User: Which surface does the binder cover on this target, an antitoxin Xre/MbcA/ParS-like toxin-binding domain-containing protein from Frondihabitans?

Target sequence: MTDEDLGSWDEYVGPFYDTAGVLRLLRMSANDLESLVKIQGVLRLITGDGMVVYPAFQFGSDGTPLPHLREALNCLNSSPSHGWGDALWLNAPEDDLDGLTPAQALRTDRFEEALLFASQAGSVRLS

Starting binder: SNADFARLMRLLDQAEQVMLRLAGGGEHEAVREFFRAYKAKNRRKAKELPPERVRKMVRDPTEFAEAIAA

Here is the predicted structure of the unmutated complex.
Amino acid sequence: MTDEDLGSWDEYVGPFYDTAGVLRLLRMSANDLESLVKIQGVLRLITGDGMVVYPAFQFGSDGTPLPHLREALNCLNSSPSHGWGDALWLNAPEDDLDGLTPAQALRTDRFEEALLFASQAGSVRLS
Amino acid sequence: SNADFARLMRLLDQAEQVMLRLAGGGEHEAVREFFRAYKAKNRRKAKELPPERVRKMVRDPTEFAEAIAA
């Protein structure tokens, strides 16, 4: 067991912004970011030791948040206990999307396929 | 190939253990469910896909080596 967690966990859902990083990226106030999180416009995660992090994969090269994130989370039947599971799902390469991740597909004209797959994944979740 | 499939499953098992350490205990069930489903789907697909596609499904550790901005 090692303290290499920052390097290792970046490989699966990282890299991450902290809150200050997201405020700079999106050029908004903390109150506006909180509102955006509440409407599921961005995905915010909390580590087991209480650190607040935002997966970078959800932001475009210009900082644009994922389109359709709220819809995808609804299709997944997301809950407060599913944040990390949602991040993992959104960032996992999907063969049925020709190797795109669902997050990547949400930015394309294949977003409806990604939402269909979200519904399929959500159908097996416990609410 | 069988070797590529075995490597993918080992990487997914390692990823699961990392994610369980990172995520709080209240999310452990959801994390385990993701990996169970993803492994099951990839096990089926690995039998049907060319080896190159299977290797692409395995995440290269260096693809995610972008540091959190200071």

Model: The 70-residue minibinder covers a largely hydrophobic target helix bearing W84, L88 and W89, the loop before it, and the acidic loop after it, which carries E94, D95 and D96. It also reaches the target's N-terminal segment. All structures and binding effects here are model predictions, not experimental findings. Each design puts replacements into the template, the best binder so far, and is compared with it.

User: What does F35Y/K41V do?

Model: Binder F35 rests on target L88, and binder K41 forms salt bridges with target E94 and D96. The pair is predicted to destabilize the complex greatly, leaving no reliable binding arrangement. Valine cannot form those bridges, and tyrosine brings a hydroxyl toward a hydrophobic contact; either could be responsible.

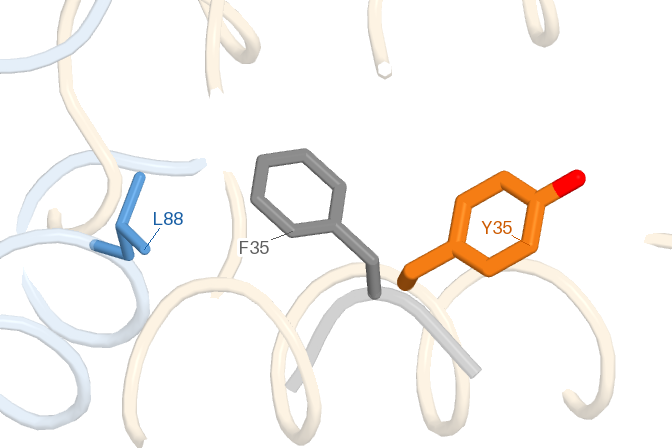
F35Y near target L88, overlaid on the template's pose, with the old side chain gray, the new one orange and target residues blue. Throughout, dashed lines are the polar contacts of just the one model drawn; a bond that most other predictions lack is treated as absent in the text.

User: And F34W/Y38G?

Model: F34 lies against target L88, W89 and A92, while Y38 touches A92 and hydrogen-bonds to the P93 backbone. This design is expected to be a far weaker binder, and its position is uncertain. Tryptophan may crowd the site, while glycine removes a ring and may loosen helix 2.

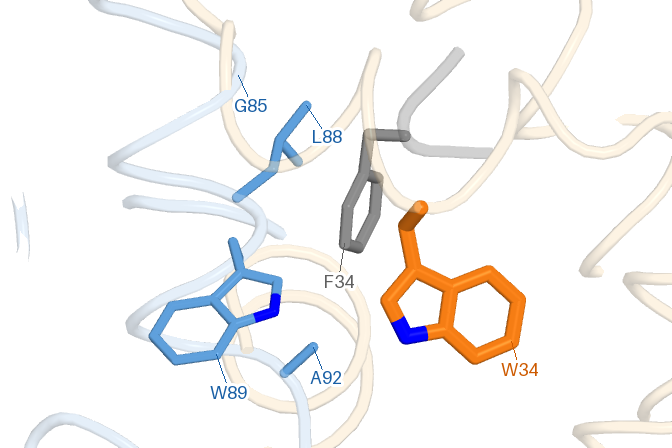
F34W overlaid on the template's pose, near target L88, W89 and A92.

User: What about E27K/L49F?

Model: E27 contacts target S81 and W84 and hydrogen-bonds to the backbone of G83 and W84; L49, in a loop, grazes target D95. Predicted binding weakens sharply, with no dependable pose. Backbone NH groups at the start of a helix suit an acceptor such as glutamate, a role lysine cannot fill, though L49F may also contribute.

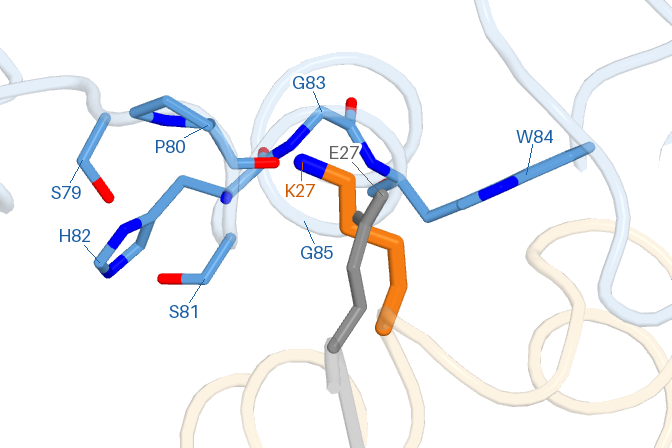
E27K overlaid on the template's pose, near target S81, G83 and W84.

User: How does L49F fare with R21E?

Model: Besides L49's light contact, this changes R21 in helix 1, which forms a salt bridge with target D5. The combination is predicted to diminish binding severely and has no clear placement. Glutamate would repel D5, but L49F might account for both this outcome and the previous one.

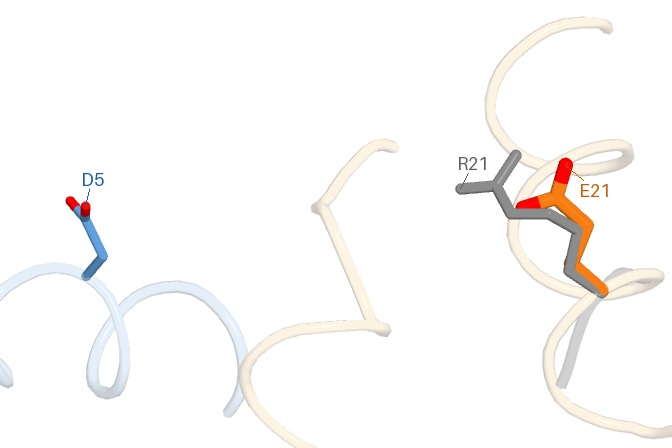
R21E beside target D5.

User: What happens with A30E/R59I?

Model: A30 in helix 2 sits against target H82, and R59 in helix 3 brushes target E11. A much weaker binder is expected, with no trustworthy pose. Position 30 may tolerate charge poorly, or the lost positive charge may matter near this acidic target.

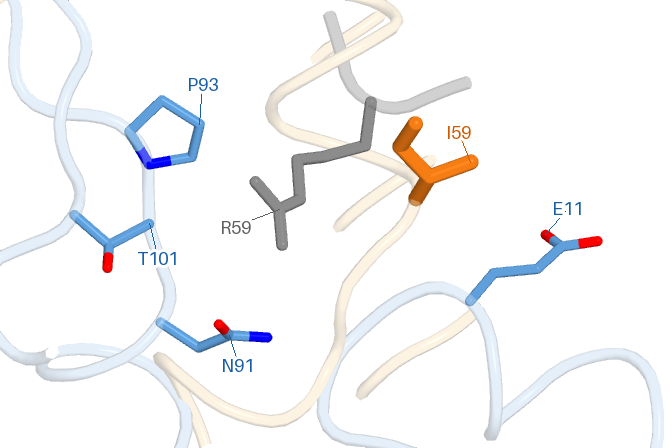
R59I overlaid on the template's pose, near target E11, N91 and P93.

User: And L11D/E33Y?

Model: L11 only skims target Y12, as E33 does target V124. These replacements are predicted to destabilize the complex badly, and no convincing arrangement emerges. Such light contacts explain little; aspartate, a poor helix former, might disturb helix 1.

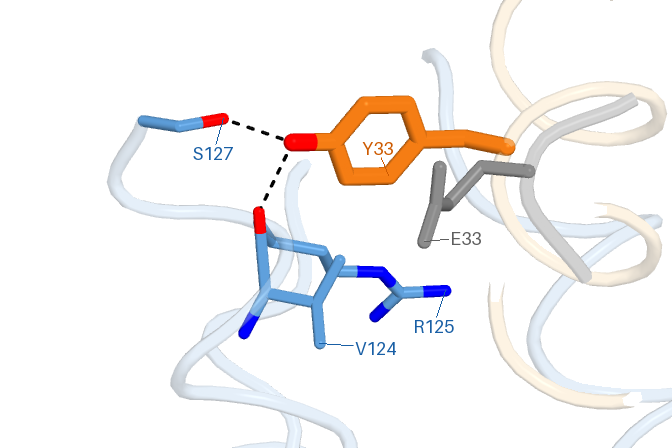
E33Y near target V124, R125 and S127.

User: What does D60R/E63R do?

Model: Both residues lie in helix 3, without steady target contacts. The pair is predicted to boost binding and becomes the template. The binder shifts, although neither arginine gains a lasting partner. Exchanging two negative charges for positive ones plausibly improves attraction to the acidic target.

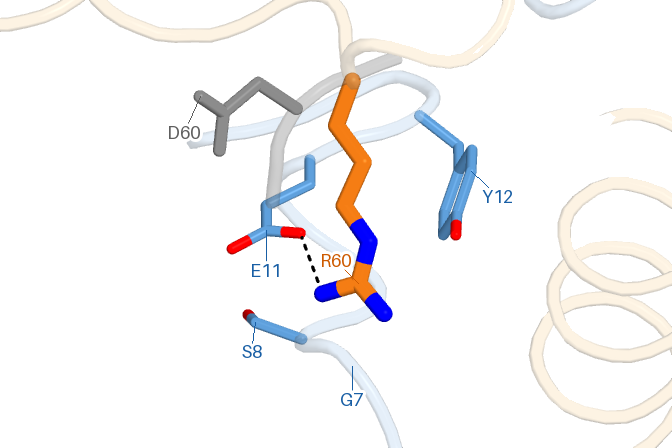
D60R near target S8, E11 and Y12.

User: What about A67G?

Model: A67, also in helix 3, has no consistent target contact. The replacement is predicted to weaken binding. The pose moves and glycine finds no stable partner, so the cost may come from a more flexible helix.

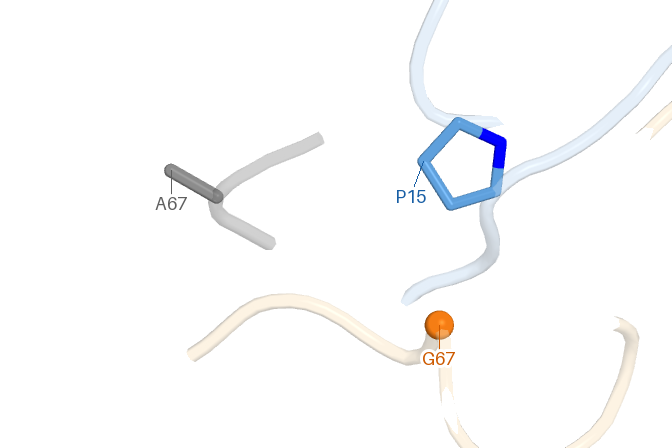
A67G near target P15, with the template overlaid on the new pose.

User: And P61Q/A67G together?

Model: This also replaces P61, which lightly touches target E11 and P93. The design is expected to be a stronger binder and takes over as the template. In a shifted pose, Q61 grazes only P93. Binder R53 gains a hydrogen bond to the target's D95 backbone and M57 settles against D95, while K41 loses its packing against E94. Since A67G alone is unfavorable, P61Q probably drives the gain, by itself or through the combination, perhaps by letting helix 3 reseat.

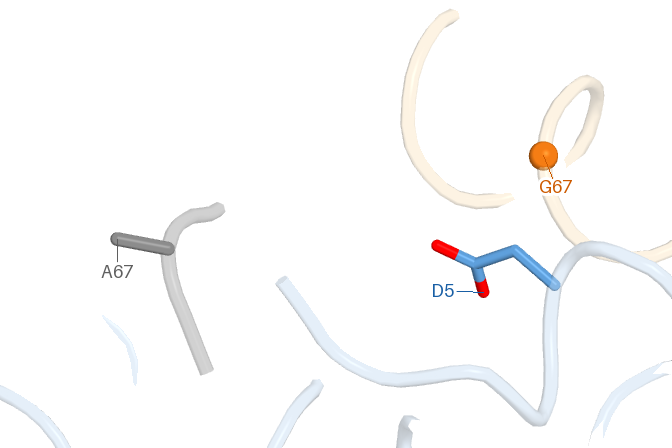
A67G near target D5, with the previous template overlaid on the new pose.

User: What does A40E do?

Model: A40 in helix 2 makes no lasting target contact. Predicted binding is essentially unchanged, so the template stays. Glutamate also lacks a steady partner, which likely explains why its charge is tolerated.

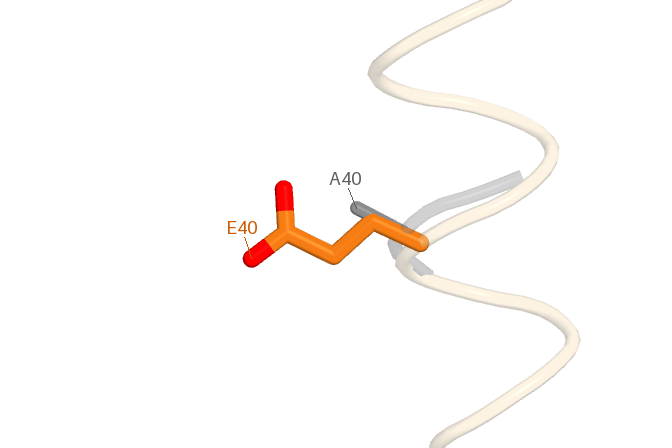
A40E, with no target residue close enough to draw.

User: How about F64L?

Model: In the template, F64 lies across target N91, A92 and P93. Leucine here is predicted to destabilize the complex. It keeps A92 and P93 but loses N91, suggesting that the broad ring covers this patch better.

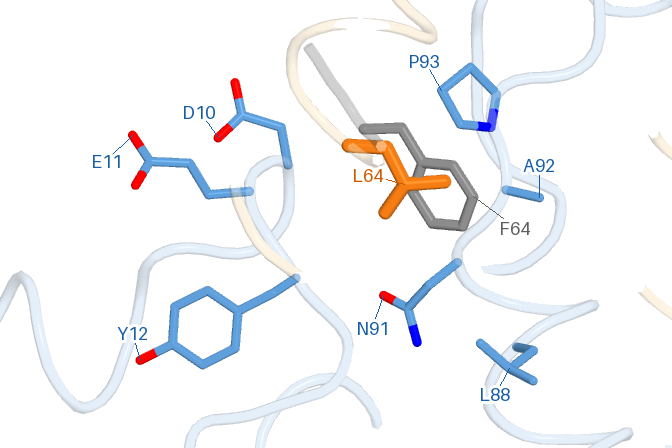
F64L near target N91, A92 and P93.

User: And A30S/A40E?

Model: A30 touches target H82, while A40 has no regular partner. The design is expected to bind about as well as the template and is not carried forward. S30 keeps H82 and adds a hydrogen bond to the target's S81 backbone, perhaps only replacing one with water. As A40E alone is neutral, serine appears neutral too.

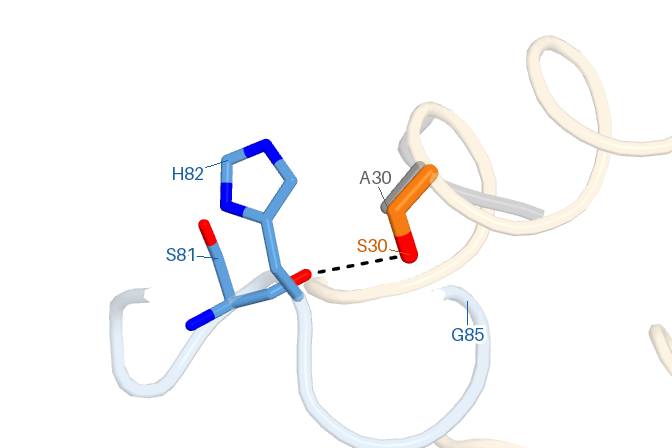
A30S beside target S81, H82 and G85.

User: What about A69F?

Model: A69, near the end of helix 3, has no steady target contact. The replacement is predicted to strengthen binding, making this design the template. Phenylalanine makes no persistent target contact either, so the contacts leave the gain unexplained.

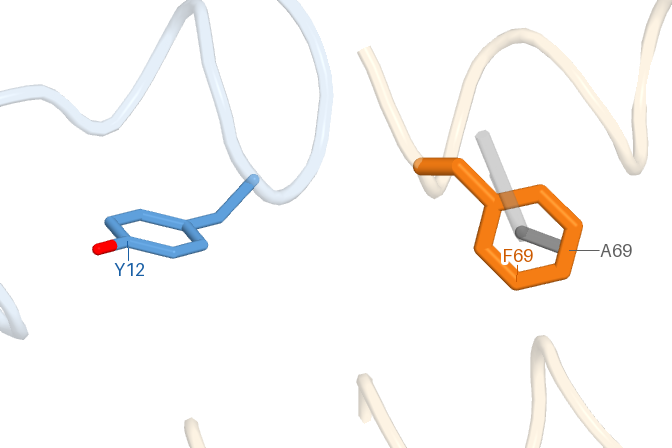
A69F near target Y12.

User: What happens with E27Q/F64I?

Model: E27 touches target S81 and W84 and bonds to the G83 and W84 backbone; F64 covers target N91 through P93. Together the replacements are predicted to diminish binding. The binder shifts, with Q27 retaining those contacts and adding a hydrogen bond to the P80 backbone, while I64 keeps only P93. Reduced coverage fits the F64L result, but losing the charge at 27 may also matter.

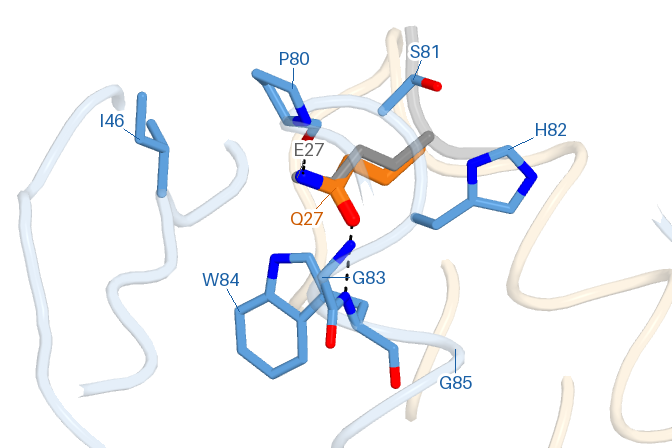
E27Q near target P80, S81, G83 and W84.

User: And A30G/F34P?

Model: A30 meets target H82, and F34 meets target L88, W89 and A92. This is expected to be a far weaker binder. In the altered pose, G30 forms a backbone hydrogen bond with target G85, and P34 touches only G85. Binder F64 picks up L88, but E27 loses S81 and both backbone bonds. Glycine and proline probably distort helix 2, besides removing a central ring.

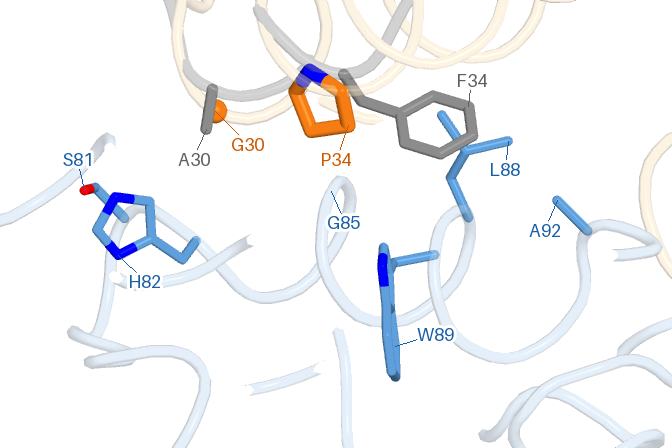
A30G/F34P near target H82, G85, L88, W89 and A92.

User: What does L22E/K41L do?

Model: L22 lies against target W84 and shares a backbone hydrogen bond with target G48; K41 pairs with target E94. The prediction is a heavily destabilized complex with no settled pose. The likely costs, which cannot be separated, are a charge on a hydrophobic surface and a lost salt bridge.

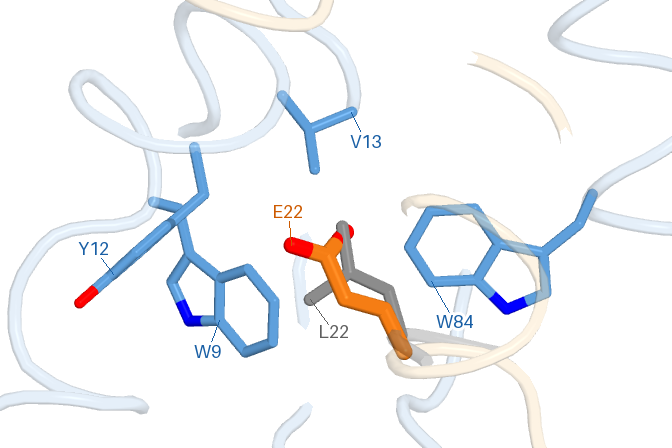
L22E overlaid on the template's pose, near target W9, Y12, V13 and W84.

User: How about L22A/M57E?

Model: L22 contacts target G48 and W84, and M57 rests against target D95. These replacements are predicted to weaken binding. A22 preserves both contacts, while E57 still touches D95 but puts two negative charges together. Repulsion is a plausible cause, though alanine also offers less hydrophobic surface.

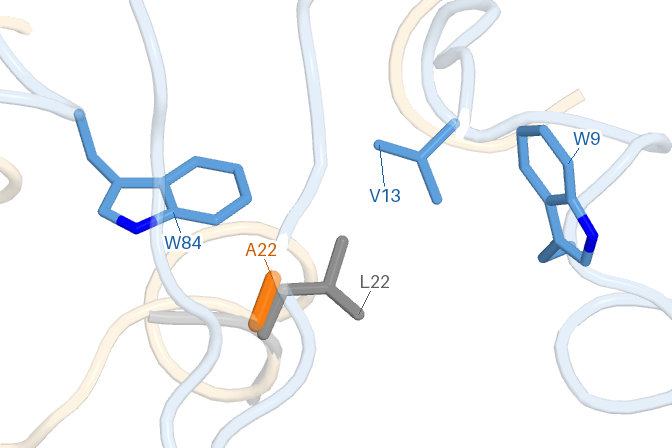
L22A near target W9, V13 and W84.

User: And M19I/A30L?

Model: M19 in helix 1 touches target W84 and L88, and A30 touches target H82. Little change in binding is predicted, so the template stands. I19 keeps both partners, and L30 reaches target G85 and R125 as well as H82. Both positions seem to accept these hydrophobic side chains, although opposing effects could cancel.

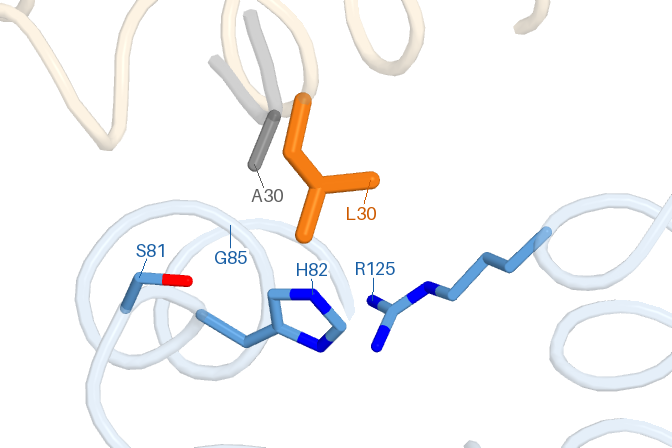
A30L near target H82, G85 and R125.

User: Which design is best overall, and what does this target want?

Model: The best carries D60R/P61Q/E63R/A67G/A69F, all in helix 3. It is expected to be a far stronger binder than the starting design, and its interface is predicted with confidence.

Final binder: SNADFARLMRLLDQAEQVMLRLAGGGEHEAVREFFRAYKAKNRRKAKELPPERVRKMVRRQTRFAEGIFA

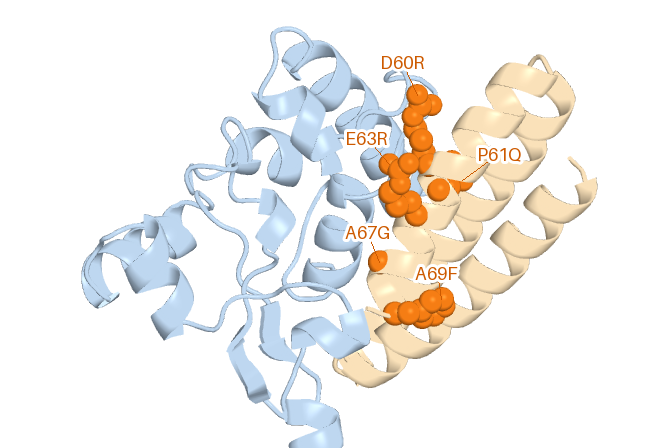
The final complex, with the target pale blue, the binder pale orange and the side chains that differ from the start as orange spheres.

The predictions favor hydrophobic coverage of the target helix: binder M19, L22 and A23 against W84, and M19, V31, F34 and F35 around L88. Binder Y38 and F64 carry that coverage onto target A92 and P93, with the clearest evidence for an aromatic ring at 64. Position 27 holds a hydrogen-bond acceptor facing the backbone of target G83 and W84, while position 30 accommodates alanine, serine and apparently leucine.

They also favor positive charge around the acidic loop, where binder K41 pairs with target E94, K45 with D95 and D96, and R53 with D95. R60 ends up against target P93 and G99, and M57 offers D95 an uncharged neighbor.

The predictions disfavor aliphatic replacements for F64. With less certainty, because these changes come in pairs, they also argue against glycine or proline on the binding face of helix 2, losing the lysine at 41, positive charge at 27, and negative charge at 22, 30 or 57.